Side-chain substitutions in a minibinder against a Bdellovibrio response regulator

A lone tryptophan stands out among the leucines, valines and isoleucines of the surface considered here. The surface belongs to a response regulator from an unclassified Bdellovibrio, and the sequence studied may represent just one domain of that protein. The binder is a 65-residue minibinder with two helices. All structures and binding outcomes below come from computation, and none has been measured.

Target sequence: MESTERPEPRSLAIHLIEDDDDHAGIVVRLLARAASSSSVERSKDGVEAIEYLEQKKQEEKRKLPDLILLDLKLPKKDGHEVLQYIKEDPILHSIPVVILSTSDAESDRTRAYELYANSYLVKPLELGSFKDLTDEIVRYWGIWNIPAAEKKQNGSNGINGAKPNGSVSESRP

Starting binder sequence: PPLTPGERALERNLAMAVLYAAMRREYGDRLSPEVVAAFEETLAVYRREYIEGVREDKRRRAAAQ

Structure prediction before any mutation:
């Protein structure tokens, strides 16, 4: 297997669709830690998101996002409507969309699953850095890598040891 | 400050999303269906873990009040 190291380019165009400034800040900070992403353009609601994507479709070179990060709970136009718009569009449907949510996940998980249903199960990875994650994914795929035109042994403690919940203390001053 | 369970899970989910996007941009339709399915399943698993991490963050905040 020829090893062309950087499967992650440094200049990805990421479109973040998120109305909460604090959550968007967290996402941007974590992207900088995890992947050295090149640029993030943000829409604060579903109307802005669709207008942005329509504009990008019409640009001469059609510089579409490489990745869309979508929070389903959006003002003005529901994130599920945005997702449907992207998925049904003959140009945009090829862009990977990753659903983000800080709300109760039960309702969001069910609806997002129906729109992007994928019944495959992939093992969790326990890795300590992005490079380790990338190496593990490449190893997982080594048997099916098909670069048509061109021809190149899995992390950590202390995640959730603190207690939980069970006991409640409601009489605090 | 240390990342919360939800933030750690989100970081992993974002790293996978970026990797998938990079591979899709580099290879496009030349990725086999099996490779695409593996990415999408990994993302689905990581999203489930993110959802659970957010629930854990809420429990920890409630327990701290």
């Amino acid at each position: 297997m020829e090893s062309t190291e950087r499967p992650e380019p440094r200049s990805l165009a990421i479109h973040l669709i998120e109305d909460d400034d604090d959550h968007a800040g967290i996402v941007v900070r974590l992207l900088a830690r995890a992947a050295s992403s090149s640029s993030v353009e943000r829409s604060k609601d579903g109307v802005e998101a669709i207008e942005y994507l329509e504009q990008k479709k019409q640009e001469e070179k059609r510089k579409l996002p490489d990745l869309i990060l979508l929070d389903l709970k959006l003002p003005k136009k529901d994130g599920h409507e945005v997702l449907q718009y992207i998925k049904e569009d003959p140009i945009l449907h090829s862009i990977p969309v990753v659903i983000l949510s800080t709300s109760d996940a039960e309702s969001d998980r069910t609806r997002a699953y129906e729109l992007y249903a994928n019944s495959y199960l992939v093992k969790p990875l326990e890795l300590g850095s992005f490079k380790d994650l990338t190496d593990e994914i490449v190893r997982y795929w080594g048997i099916w890598n098909i670069p048509a035109a061109e021809k190149k042994q899995n992390g950590s403690n202390g995640i959730n040891g603190a207690k939980p919940n069970g006991s409640v203390s409601e009489s605090r001053p | 400050p240390p990342l919360t369970p939800g933030e750690r899970a989100l970081e992993r989910n974002l790293a996978m999303a970026v990797l998938y996007a990079a591979m899709r941009r580099e290879y496009g339709d030349r990725l086999s269906p099996e490779v695409v399915a593996a990415f999408e399943e990994t993302l689905a698993v990581y999203r489930r873990e993110y959802i659970e991490g957010v629930r854990e963050d809420k429990r920890r905040r409630a327990a701290a009040q």

In the starting model, the binder's first helix runs from the target helix bearing V27, L30 and L31, across strand residues L67 and V98, to the loops holding D66 and P96. It also reaches the target's tryptophan, W141. The second helix meets target residues including I99, Y120 and I137. Each variant is made from, and compared with, the best design so far, called the incumbent.

1. The short version for F to Q at position 39 is that binding is predicted to be worse. In the binder's second helix, F39 packs against target I137, whereas Q39 finds no lasting partner and the binder shifts. A polar amide is probably a poor substitute for an aromatic ring beside this hydrophobic side chain. F39 stays.

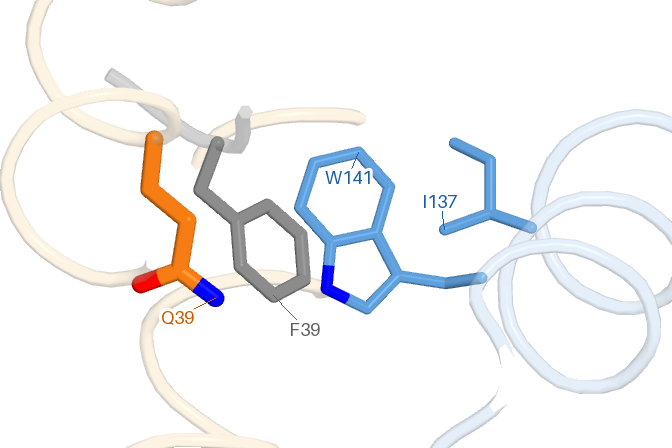
F to Q at position 39 is shown with target I137 and W141, with the old side chain in gray, the new one in orange and target residues in blue. The close-ups each come from a single predicted structure, whose polar contacts are dashed; the description keeps to bonds found in a majority of the models.

2. With Y to I at position 20, predicted binding worsens. The first-helix tyrosine rests on target P96, a contact that isoleucine does not keep. The binder moves, gaining some contacts but losing those of its A17 with target V98 and its Y50 with target H23. Aromatic rings stack well on proline, which may explain why the shorter, branched side chain fares worse. Y20 is retained.

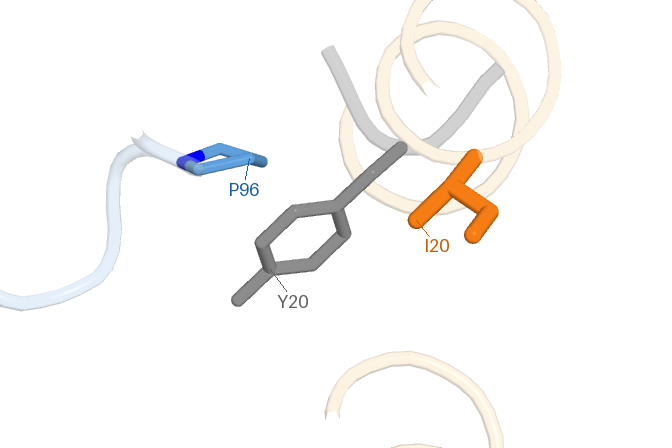
Y to I at position 20 is shown with target P96.

3. The variant with R to Y at position 24 is computed to bind about as well as the incumbent. R24, late in the first helix, packs on target P96 and donates a hydrogen bond to the backbone of target S94. Tyrosine keeps only the packing, in a shifted pose, so the hydrogen bond appears dispensable. The substitution is not adopted.

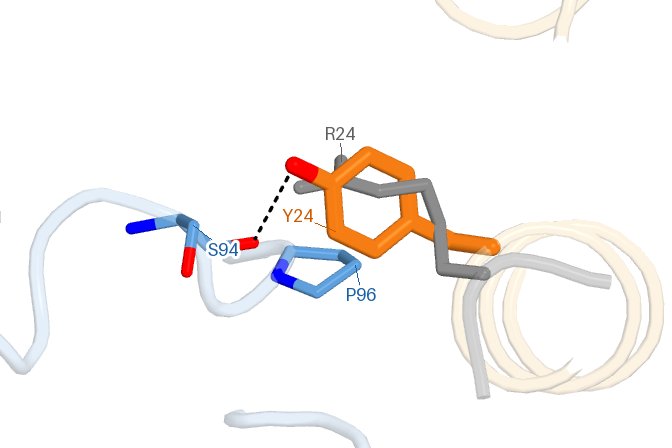
R to Y at position 24 is shown with target S94 and P96.

4. For R to D at position 12, the forecast is much worse binding. R12, in the first helix, only grazes target L133, yet the aspartate variant cannot be placed on the target with confidence. So slight a contact does not explain the loss. The reversed charge or aspartate's poor helix propensity may contribute, and R12 is kept.

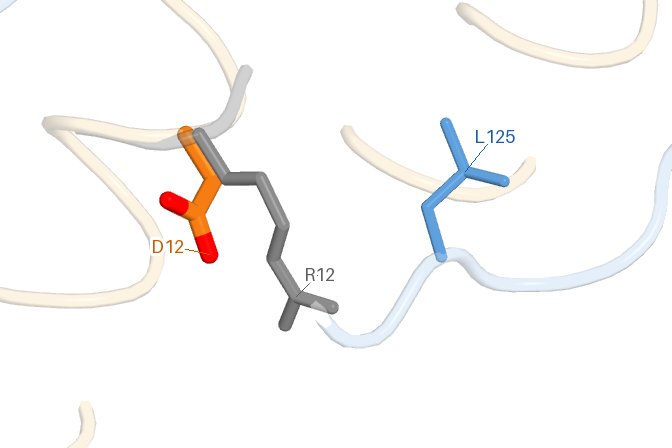
R to D at position 12 is shown near target L125, with the variant superimposed on the earlier design's pose.

5. With E to K at position 34 and L to F at position 43 together, predicted binding holds. Both lie in the second helix. Position 34 has no persistent target contact with either charge, and the faint touch of L43 on target V98 disappears with phenylalanine. Although the pose shifts, neither position seems to carry much of the interface. Neither substitution is carried forward.

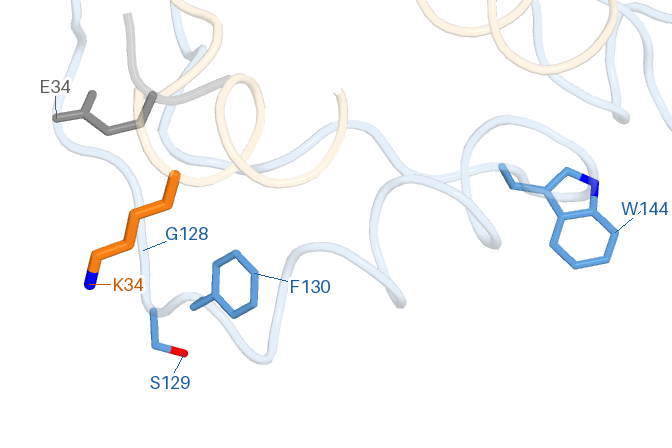
E to K at position 34 is shown with target G128, S129, F130 and W144.

6. The variant with R to K at position 47 is judged equivalent in predicted binding. R47, in the second helix, packs against target I99, while lysine hardly reaches it in the altered pose. The conserved positive charge may be enough here, or the packing may contribute little. The incumbent stands.

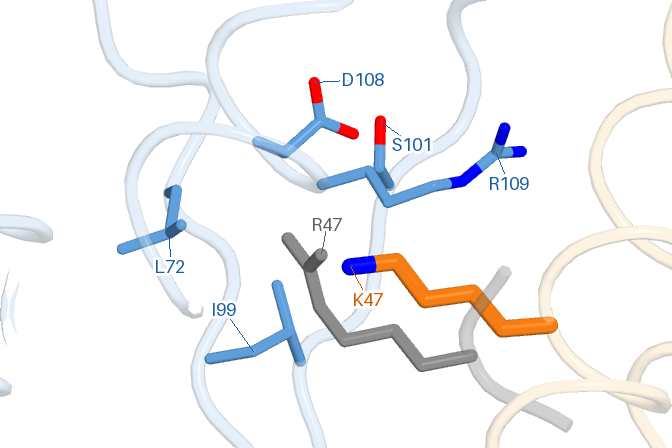
R to K at position 47 is shown with target L72, I99, S101, D108 and R109.

7. In brief, E to L at position 41 with I to Q at position 51 is expected to bind better. The binder repositions, and position 41 in its second helix exchanges target Y120 and V122 for L121 and F130. Further along, position 51 trades glancing contacts with target A105 and R109 for one with S101. Leucine plausibly suits its hydrophobic neighbours better than a charged glutamate would, but this variant cannot apportion the credit. Both substitutions enter the new incumbent.

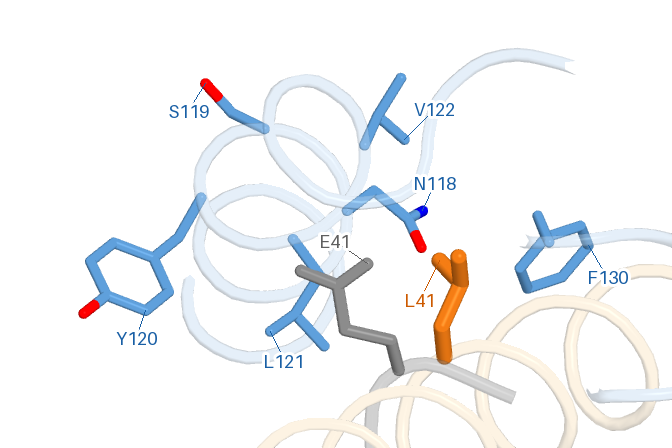
E to L at position 41 is shown with target Y120, L121, V122 and F130 among the surrounding residues.

8. With L to R at position 14, predicted binding worsens sharply. L14 projects from the first helix into a hydrophobic cluster of target V27, L30, L31 and L69. The arginine variant yields no reliable pose. The likely reason is that a long, charged side chain cannot be buried among residues that offer it no polar partner. L14 remains.

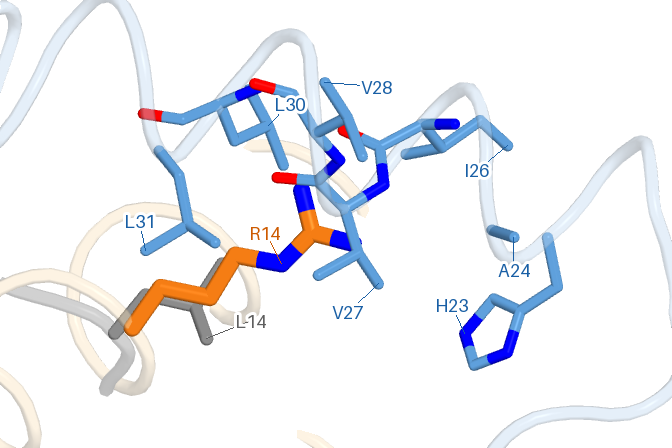
L to R at position 14 is shown with nearby target residues including V27, L30 and L31, the variant overlaid on the earlier design's pose.

9. The variant with L to V at position 10 is computed to be strongly detrimental. Both side chains pack on target L30 from the start of the first helix. The binder shifts, however: its L3 gains target R33, and its Y50 moves from target T102 to L100. These changes do not readily account for so large a loss, though valine's shorter reach and weaker helix preference are possible causes. L10 is kept.

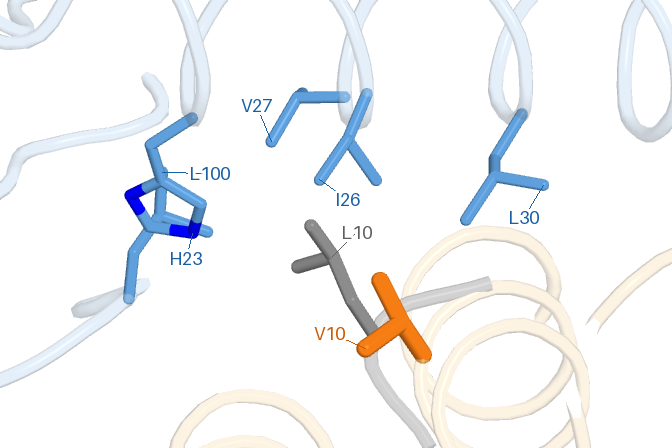
L to V at position 10 is shown with target H23, I26, V27, L30 and L100.

10. For R to Y at position 25, the prediction is far weaker binding. Near the end of the first helix, R25 forms a salt bridge with target D66 and hydrogen bonds to the backbone of target R10 and S11. Tyrosine merely brushes D66, and in the shifted pose binder V18 loses target L12. This polar site seems to need the charge and hydrogen-bond donors of arginine, which stays.

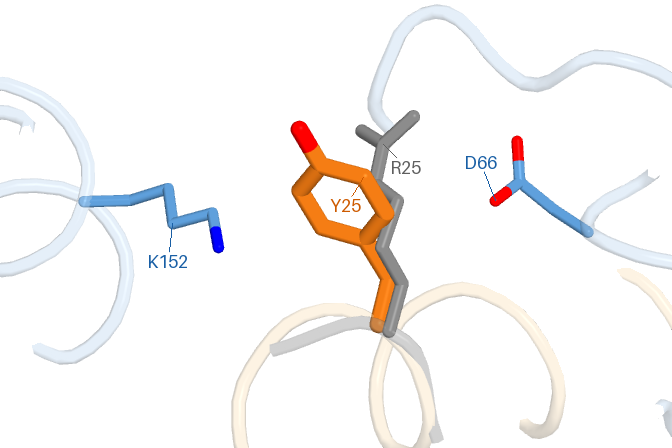
R to Y at position 25 is shown with target D66 and K152, with the old binder superimposed on the new pose.

11. With N to Y at position 13, predicted binding improves. The asparagine, midway along the first helix, scarcely meets target V98. Tyrosine packs against it and hydrogen bonds to the backbone of target I99. The larger side chain appears to fill available space along this strand while satisfying an exposed backbone group. The variant becomes the incumbent.

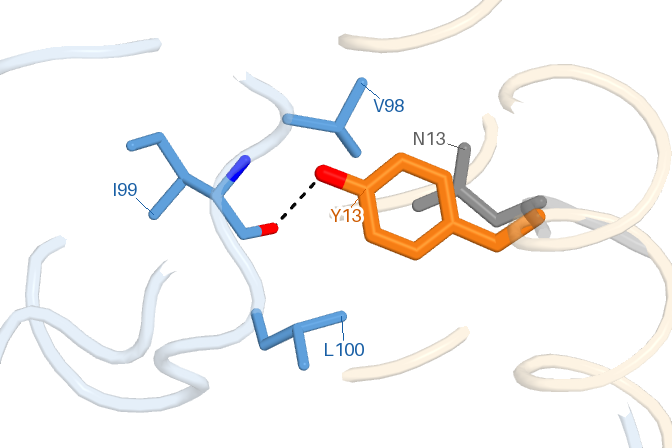
N to Y at position 13 is shown with target V98, I99 and L100.

12. The variant with R to F at position 24 is modelled as neutral for binding. Like tyrosine before it, phenylalanine packs on target P96, forgoes the hydrogen bond to the S94 backbone and shifts the pose. Together, these variants suggest that either a ring or the long arginine side chain covers the proline adequately. R24 is left in place.

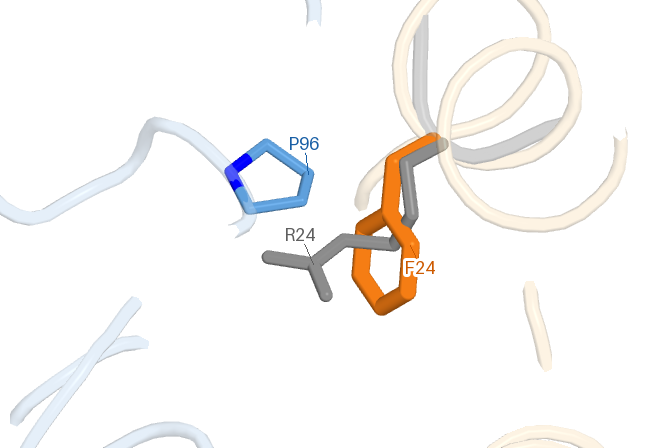
R to F at position 24 is shown with target P96, with the old binder overlaid on the new pose.

13. Put briefly, E to W at position 7 with A to Y at position 21 is expected to bind far worse. Position 7 gives up a salt bridge with target R29 to pack on H23 and I26, while position 21 adds target P96 to its contact with L67. The binder is displaced, losing the contacts of its E11 with target R33 and its A17 with target L67, as well as the hydrogen bond from Y13. Either bulky ring could be prying the first helix away, and both are discarded.

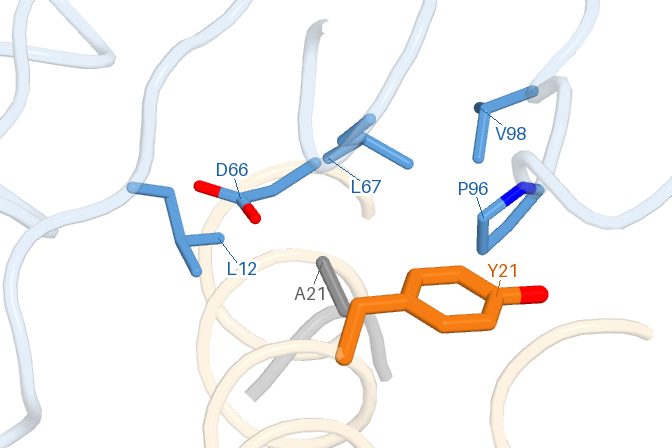
A to Y at position 21 is shown with target L12, D66, L67, P96 and V98.

14. With Q to I at position 51, which restores the starting residue, predicted binding improves. Glutamine here packs on target T102 and hydrogen bonds to its backbone. Isoleucine keeps just the packing, and elsewhere binder E26 gains a salt bridge with target R10. Nonpolar contact may serve better than the hydrogen bond, and the result suggests that L41 drove the gain in variant 7. This design becomes the incumbent, carrying Y13, L41 and I51.

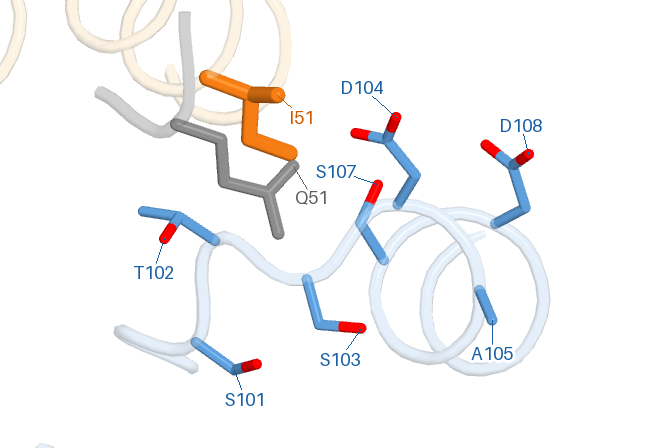
Q to I at position 51 is shown with the target stretch around S101, T102 and D104.

15. The variant with A to Y at position 21 alone is computed to be severely detrimental. Alanine sits against target L67, and tyrosine extends to P96 and V98 as well. Binder Y20 and R24 both lose P96, and R24 loses its hydrogen bond to target S94, although binder V54 gains target T102. The ring apparently crowds out its neighbours, which could also account for variant 13 without implicating W7. A21 is retained.

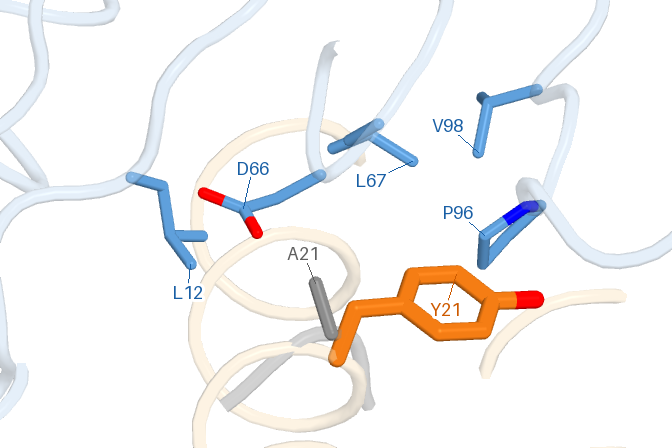
A to Y at position 21 is shown with target L12, D66, L67, P96 and V98.

16. For Y to L at position 13, the outlook is essentially unchanged binding. Leucine keeps the packing on target V98 but loses both the packing and the hydrogen bond at I99. As the pose shifts, binder L43 gains V98 and binder E26 parts from target R10. Hydrophobic cover of V98 may therefore matter more than the hydrogen bond. Y13 stays.

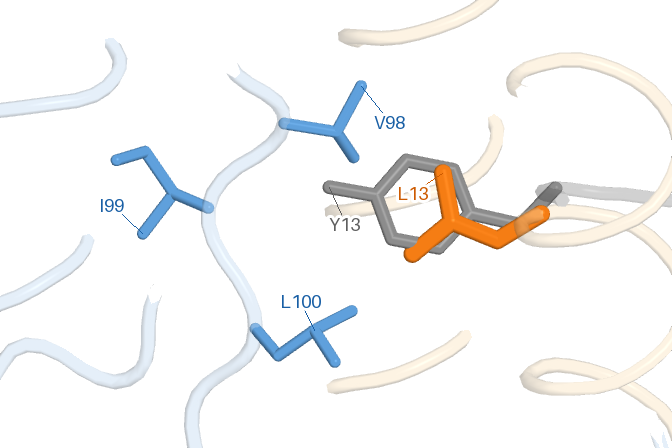
Y to L at position 13 is shown with target V98, I99 and L100.

17. With Y to W at position 13, predicted binding falls steeply. Tryptophan packs on target V98, I99 and L100 but lacks the backbone hydrogen bond. The binder moves, its R47 losing target I99 and its R25 picking up target L12. Because leucine is tolerated without that hydrogen bond, excess bulk is the likelier cause. The incumbent is unchanged.

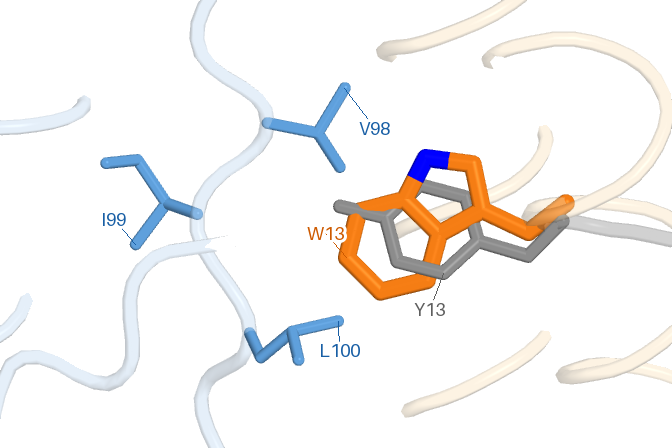
Y to W at position 13 is shown with target V98, I99 and L100.

The best design overall is variant 14, which differs from the start by N to Y at position 13 and E to L at position 41. It is predicted to bind far better than the starting design, and its interface is modelled with confidence.

Final binder sequence: PPLTPGERALERYLAMAVLYAAMRREYGDRLSPEVVAAFELTLAVYRREYIEGVREDKRRRAAAQ

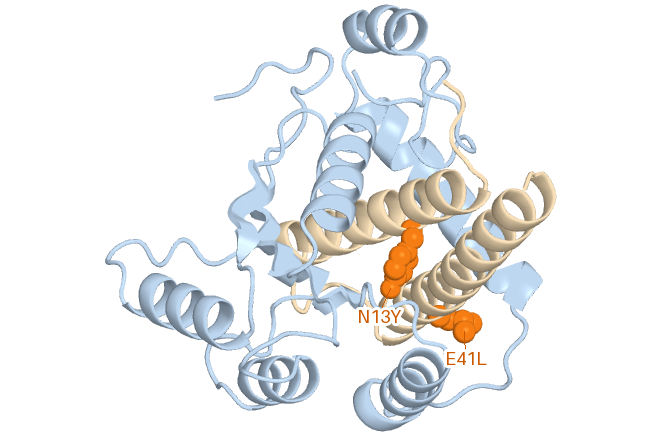
The final complex is shown with the target in pale blue, the binder in pale orange and the side chains that differ from the start as orange spheres.

For this target, the predictions favor a hydrophobic first-helix face with closely matched side-chain sizes. Binder L14 occupies the cluster of target V27, L30, L31 and L69, and L10 lies on target L30. Position 13 is best served by tyrosine or leucine over target V98, position 20 by an aromatic ring on target P96, and position 21 by a small residue against target L67. The clearest polar anchor is binder R25, paired with target D66 and the nearby backbone. R12 is also worth keeping, for reasons the contacts leave unclear.

On the second helix, the predictions favor phenylalanine at position 39 against target I137, isoleucine at 51 against target T102 and, by inference, leucine at 41 beside target L127 and F130. Positions 24, 34, 43 and 47 tolerate the substitutions tried. The predictions weigh against charge at 14, aspartate at 12, valine at 10, tyrosine at 21 or 25, tryptophan at 13, and loss of the rings at 20 and 39. A larger side chain that touches more of the target can still lower predicted binding, apparently by displacing neighbours that already fit.